Q: A lone phenylalanine sits among the many acidic residues of this site on a pectinesterase inhibitor domain-containing protein from Gossypium.

The target is: MDTTQLGTLFMKLGAANAKVTLNVYNEIIKKPGSPQALNVLNCCVEAYKFAILSFEMVSSELVEDPQTANYDVAVIGPEIGNCENELINAKVQAPQLLAGNQFMKYYVSMGYEIR

The starting 94-residue minibinder is: MEEYRREYERILEMLENVENEDDLLDAIQEVIDFVEDVLNERENPDIKAMARRYLQPFEDRKEIAKKHPKRAKDYAERVPAQLEVFFRRLVHLN

Predicted complex (target, then binder):
Amino acid sequence: MDTTQLGTLFMKLGAANAKVTLNVYNEIIKKPGSPQALNVLNCCVEAYKFAILSFEMVSSELVEDPQTANYDVAVIGPEIGNCENELINAKVQAPQLLAGNQFMKYYVSMGYEIR
Amino acid sequence: MEEYRREYERILEMLENVENEDDLLDAIQEVIDFVEDVLNERENPDIKAMARRYLQPFEDRKEIAKKHPKRAKDYAERVPAQLEVFFRRLVHLN
């Protein structure tokens, strides 16, 4: 497996991991909660949808234009960071959401380094 | 807030109807204009900082889209995802 195939694999794994975390967000939203908590959770759901689409796009961009792939991996980080900060500010504490956010930071870092 | 929601929904419809590179670039420019309107019209510093943060990514997407005209439909799917993040944050901070 060459470096491009490995990078593509990691981005697909990033997308798959993001989908798992998105499911956790969707389950938590079904529980009773404050309007502030629900707003933050919905923002995070959208951030994860964006992350999924970005990881999937990067897996194909790596062949065509590695510089664009690098940019599209990098923009995932701030959206996940914003989600995490808003969860903290709204005092929404679920270990599985925090773990999911940390996995995203890991995959973003891995995608950037493989380039 | 009602006016922003209508504009957001209009731009989403534009993005859903993208068939080619020109359609995409027009829609991205509408997104940029929308973000600039929020930046210029809102006084809340958290909203202004948020809007300011989103301008460069949308400008960069426009330039990337010019380099990859065959990916216009792929980008038309991703731009709405980021616009939705922006709009949900706008609603949340309001």

How are its mutants judged?

A: Each is built on the current lead, the best design so far, and compared with it. All structures and changes in binding are computed, not measured.

Q: Binder Arg89, in helix 4, lies against target Asn82 and forms a salt bridge with Glu86. Would you expect Arg89His to loosen the hold?

A: Yes, the predicted hold loosens greatly. The binder shifts, with His89 hydrogen-bonding to target Glu64, and loses hydrogen bonds to target Glu79 and Tyr71. The long, charged arginine probably helps fix its position.

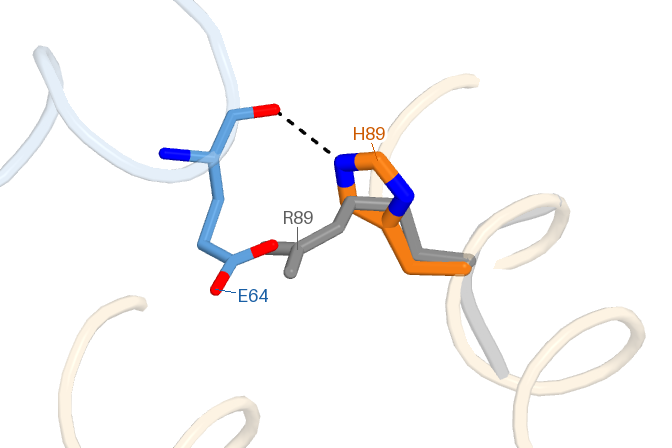
Arg89His near target Glu64, with the old binder laid onto the new pose, the old side chain gray, the new orange and target residues blue. Throughout, dashed lines are the polar contacts of just the one model drawn; a bond that most other predictions lack is treated as absent in the text.

Q: Binder His92, in helix 4, touches target Asn39 and Cys43. Does binding survive His92Glu intact?

A: No, predicted binding weakens sharply, and no reliable arrangement emerges. Nearby target Glu86 may repel the added acid.

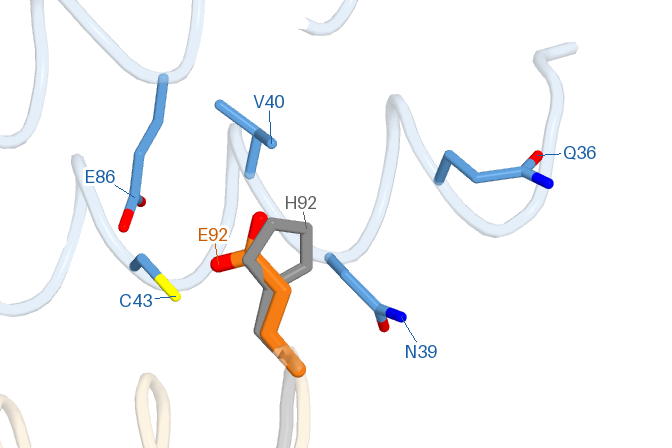
His92Glu overlaid on the earlier pose, with target Asn39, Cys43 and Glu86.

Q: Binder Gln82, in helix 4, rests on target Phe50 and hydrogen-bonds to Glu79. Does Gln82Met favour or disfavour binding?

A: It strongly disfavours predicted binding, leaving the binder's placement uncertain. Methionine cannot donate that hydrogen bond, which may be why.

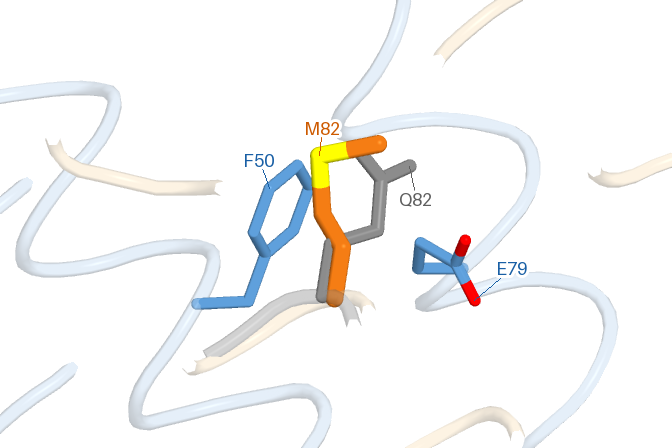
Gln82Met overlaid on the earlier pose, with target Phe50 and Glu79.

Q: Binder loop residue Arg71 hydrogen-bonds to target Ser60, touches Glu61 and pairs with Glu64. True or false: Arg71Val makes a weaker binder.

A: True, it is predicted to be far weaker, with no dependable docking. Short, uncharged valine presumably cannot replace those polar links.

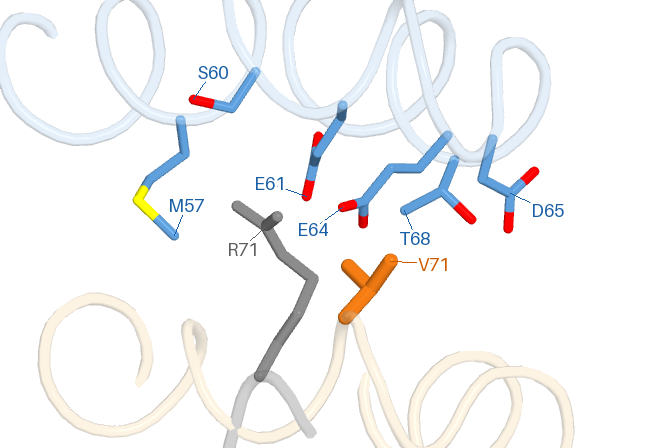
Arg71Val with target Ser60, Glu61 and Glu64.

Q: Would you expect His92Tyr, at the binder position touching target Asn39 and Cys43, to loosen the hold?

A: No, the modelled hold is about the same, so the starting design remains the current lead. Tyrosine keeps target Asn39 and trades Cys43 for a hydrogen bond to Gln36, apparently an even exchange.

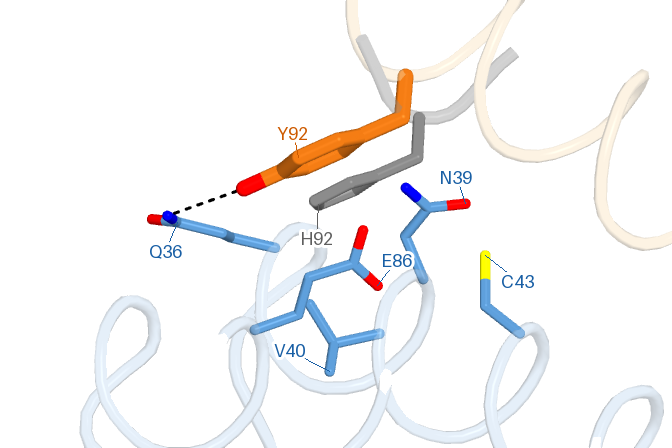
His92Tyr with target Gln36, Asn39 and Cys43.

Q: Binder Glu84, in helix 4, presses against target Glu46, another acid. Does binding survive Glu84Asp intact?

A: Yes, and predicted binding improves, making this the current lead. Aspartate stays near Glu46 without pressing on it here, perhaps easing repulsion. Binder His92 also gains a hydrogen bond to target Glu86.

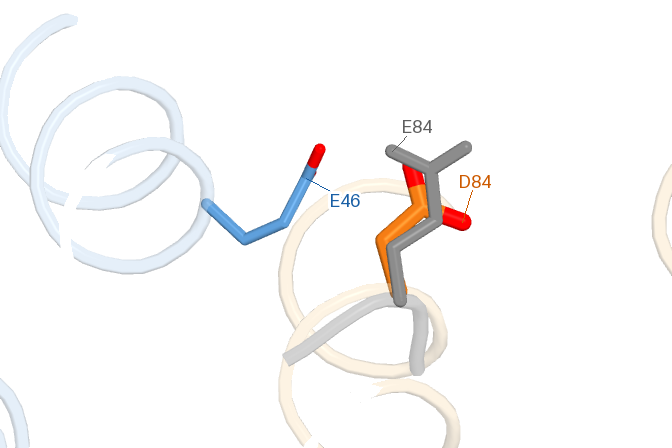
Glu84Asp with target Glu46.

Q: Binder Arg78, in helix 4, lies across target Phe50 and Met57, hydrogen-bonds to Ser54 and pairs with Asp72. Binder Gln82 also touches Phe50. Comment on whether Arg78Leu/Gln82Asp favours binding.

A: It heavily disfavours computed binding. No trustworthy complex emerges, and this mutant alone cannot separate the two replacements.

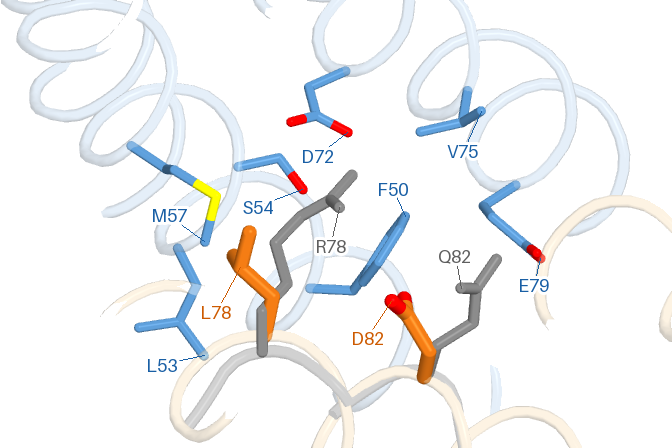
Arg78Leu/Gln82Asp overlaid on the earlier pose, with target Phe50, Asp72 and Glu79.

Q: Binder Tyr54, in helix 3, leans on target Glu79 and hydrogen-bonds to it. True or false: Tyr54Glu weakens binding.

A: False; predicted binding barely shifts, and the replacement is not kept. It puts an acid beside target Glu79, but a new salt bridge from binder Arg89 to Glu79 may compensate.

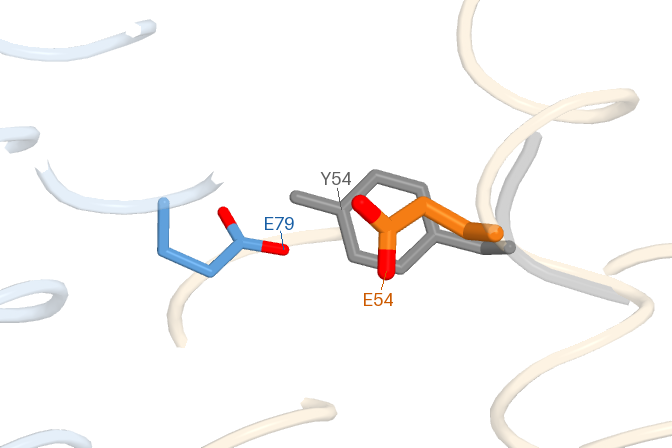
Tyr54Glu with target Glu79.

Q: Binder Arg71 meets target Ser60, Glu61 and Glu64, while Tyr75, in binder helix 4, covers target Met57. Would you expect Arg71Ile/Tyr75Leu to loosen the hold?

A: Yes, the predicted hold is far looser, with no settled placement. Losing the arginine could suffice, as with valine, but the leucine's share is unknown.

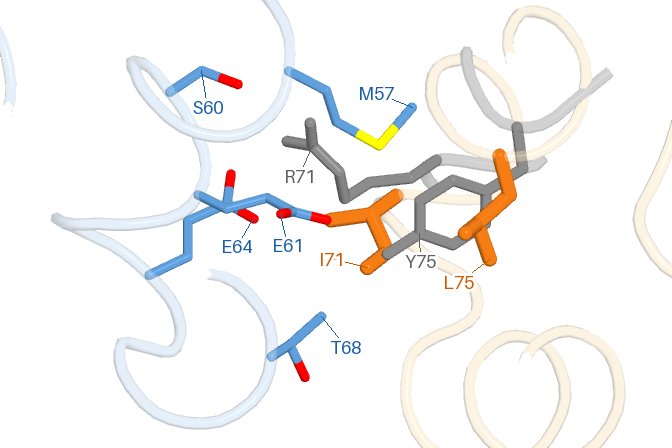
Arg71Ile/Tyr75Leu overlaid on the earlier pose, with target Met57, Ser60 and Glu64.

Q: Binder Arg88, in helix 4, lies along target Asn42, Cys43 and Glu46. Does binding survive Arg88Glu intact?

A: Yes, essentially intact in the prediction, and the current lead stays. Glutamate still touches Cys43 and Glu46, suggesting that charge matters little here.

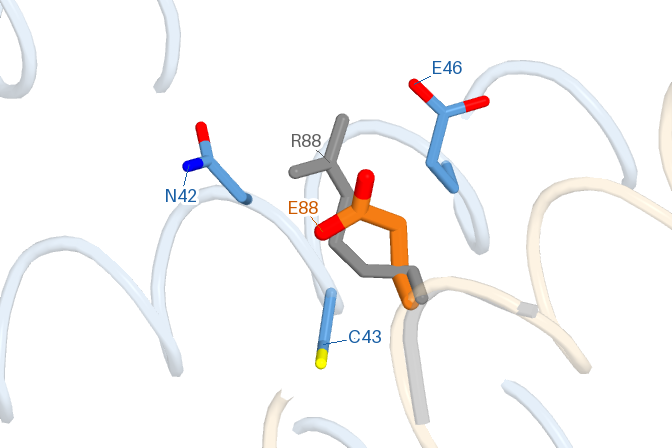
Arg88Glu with target Asn42, Cys43 and Glu46.

Q: Binder Val85, in helix 4, touches target Glu46, and binder Arg71 holds target Ser60 and Glu64. Comment on whether Arg71Lys/Val85Phe favours binding.

A: It greatly disfavours modelled binding, and the docking becomes uncertain. Lysine may miss arginine's hydrogen bonds, or phenylalanine may crowd the interface; neither effect is isolated.

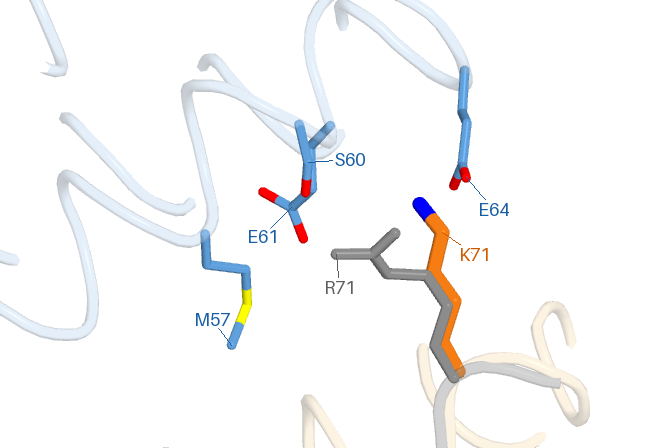
Arg71Lys overlaid on the earlier pose, with target Ser60, Glu61 and Glu64.

Q: True or false: Val85Ala, trimming the binder side chain against target Glu46, makes a weaker binder.

A: True, it is predicted to be much weaker. Alanine only grazes target Glu79, and binder Tyr54 loses its grip on that residue. Valine's bulk probably helps seat the helix.

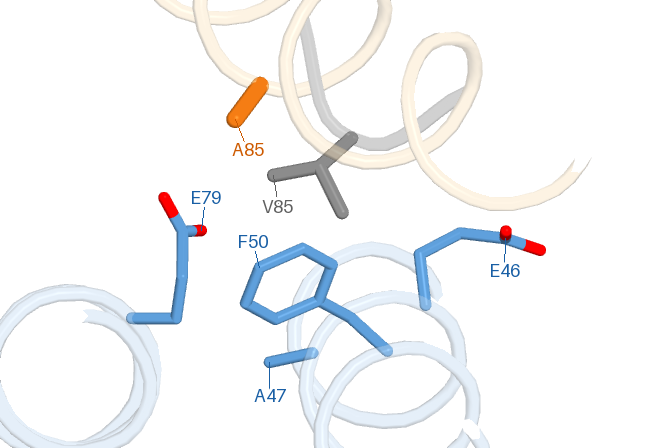
Val85Ala with target Glu46 and Glu79.

Q: Would you expect Tyr54Asn, replacing the binder ring that bonds to target Glu79, to loosen the hold?

A: No, the computed hold hardly changes, and the current lead stands. Asparagine finds no lasting partner, so the tyrosine's contact seems dispensable.

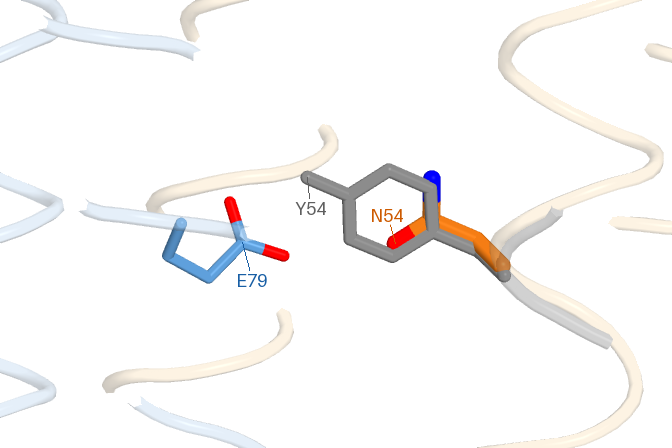
Tyr54Asn with target Glu79.

Q: Binder Arg61, in helix 3, forms a salt bridge with target Asp72, and binder Asp74, in helix 4, brushes target Met57. Does binding survive Arg61Met/Asp74Ser intact?

A: No, predicted binding falls steeply, with no credible bound arrangement. Losing the salt bridge is a plausible cause, though neither replacement appears alone.

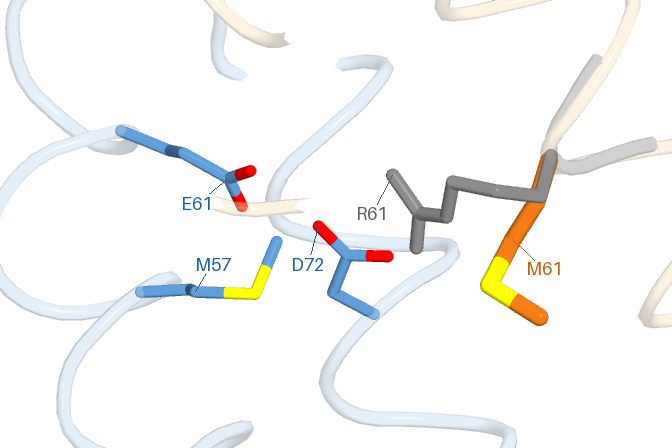
Arg61Met with target Met57, Glu61 and Asp72.

Q: Binder Asp46 and Arg53, in helix 3, have no consistent target contact. Does Asp46Arg/Arg53Glu favour or disfavour binding?

A: It favours predicted binding, and both replacements join the current lead. Binder Arg46 just brushes target Glu86, binder Glu53 has no regular partner, and binder Gln82 regains its hydrogen bond to target Glu79. These contacts do not clearly explain the gain.

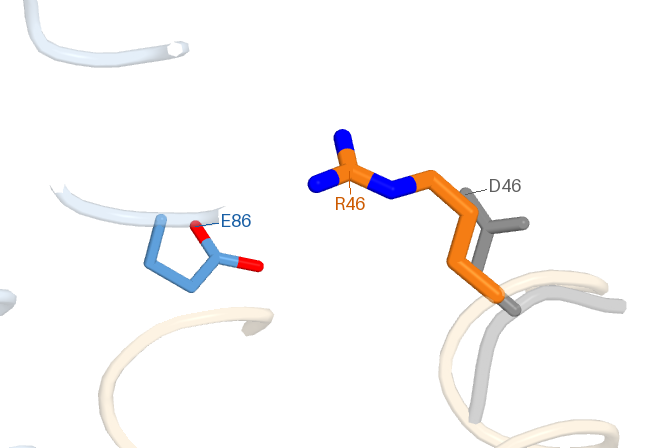
Asp46Arg with target Glu86.

Q: True or false: Val85Ile, enlarging the binder side chain against target Glu46, weakens binding.

A: True, modelled binding weakens. Isoleucine reaches target Glu46, Ala47 and Glu79, but binder His92 leaves target Cys43. With alanine also unfavourable, the space seems suited to valine's size.

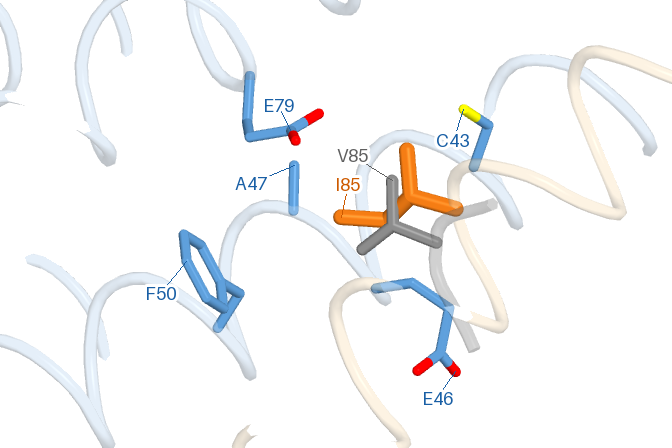
Val85Ile with target Glu46, Ala47 and Glu79.

Q: Binder Arg78 spans target Phe50, Ser54 and Met57 and pairs with Asp72. Would you expect Arg78Leu alone to loosen the hold?

A: No, the predicted hold tightens, and this becomes the current lead. Leucine gives up the polar bonds and nestles against target Phe50, Leu53, Ser54 and Met57, a largely hydrophobic patch that probably prefers a nonpolar partner. That casts suspicion on Gln82Asp in the earlier pair, although the background differs.

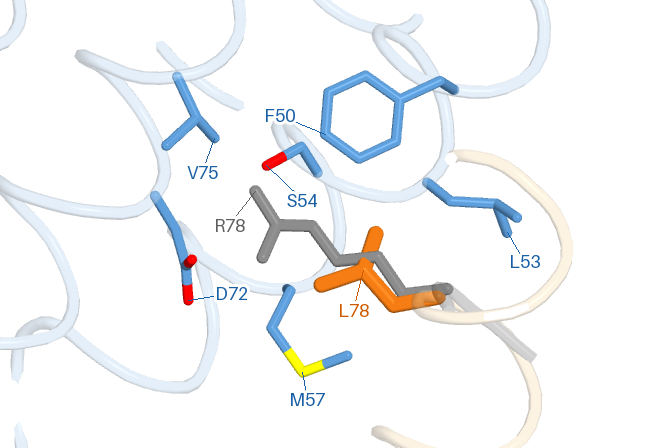
Arg78Leu with target Phe50, Leu53, Ser54 and Met57.

Q: Binder Ile64, in helix 3, sits against target Thr68 and Tyr71. Does binding survive Ile64Tyr intact?

A: Yes, predicted binding is about level, and the replacement is not kept. Tyrosine meets the same partners, so its ring apparently adds little.

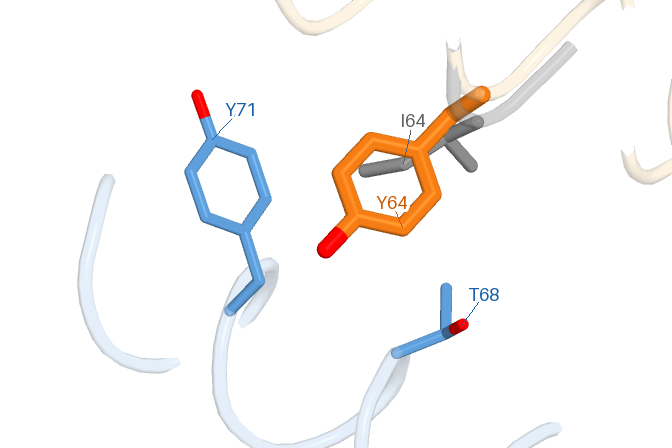
Ile64Tyr with target Thr68 and Tyr71.

Q: Which design ranks highest overall?

A: The one carrying Asp46Arg/Arg53Glu/Arg78Leu/Glu84Asp. It is predicted to bind far better than the start, with a confidently modelled interface.

Its sequence is: MEEYRREYERILEMLENVENEDDLLDAIQEVIDFVEDVLNERENPRIKAMAREYLQPFEDRKEIAKKHPKRAKDYAELVPAQLDVFFRRLVHLN

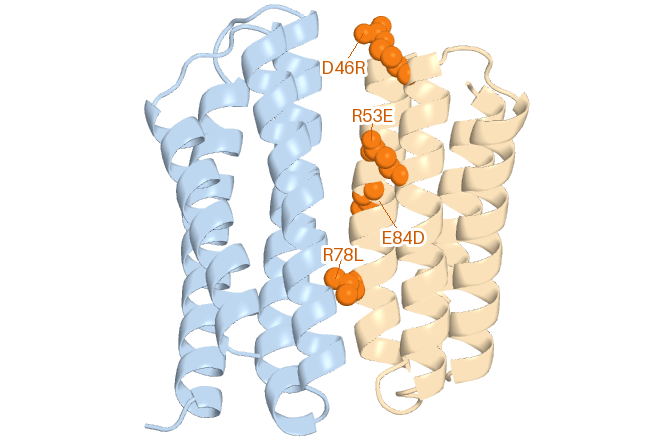
The whole final complex, with the target pale blue, the binder pale orange and side chains that differ from the start as orange spheres.

Q: What does this target want from a binder?

A: The predictions favour leucine at binder position 78, on the hydrophobic patch around target Phe50, with polar partners for the surrounding surface. Those are binder Arg71 for target Ser60 and Glu64, binder Gln82 for target Glu79, binder Arg89 near target Asn82 and Glu86, and possibly binder Arg61 for target Asp72. In the binder they also favour valine at 85, the shorter acid at 84, histidine or tyrosine at 92, and Arg46 with Glu53 as a pair. Positions 54, 64 and 88 tolerate the replacements tried. The changes to avoid are a hydrophobic residue at 71, losing the amide at 82, resizing 85, histidine at 89 and an acid at 92.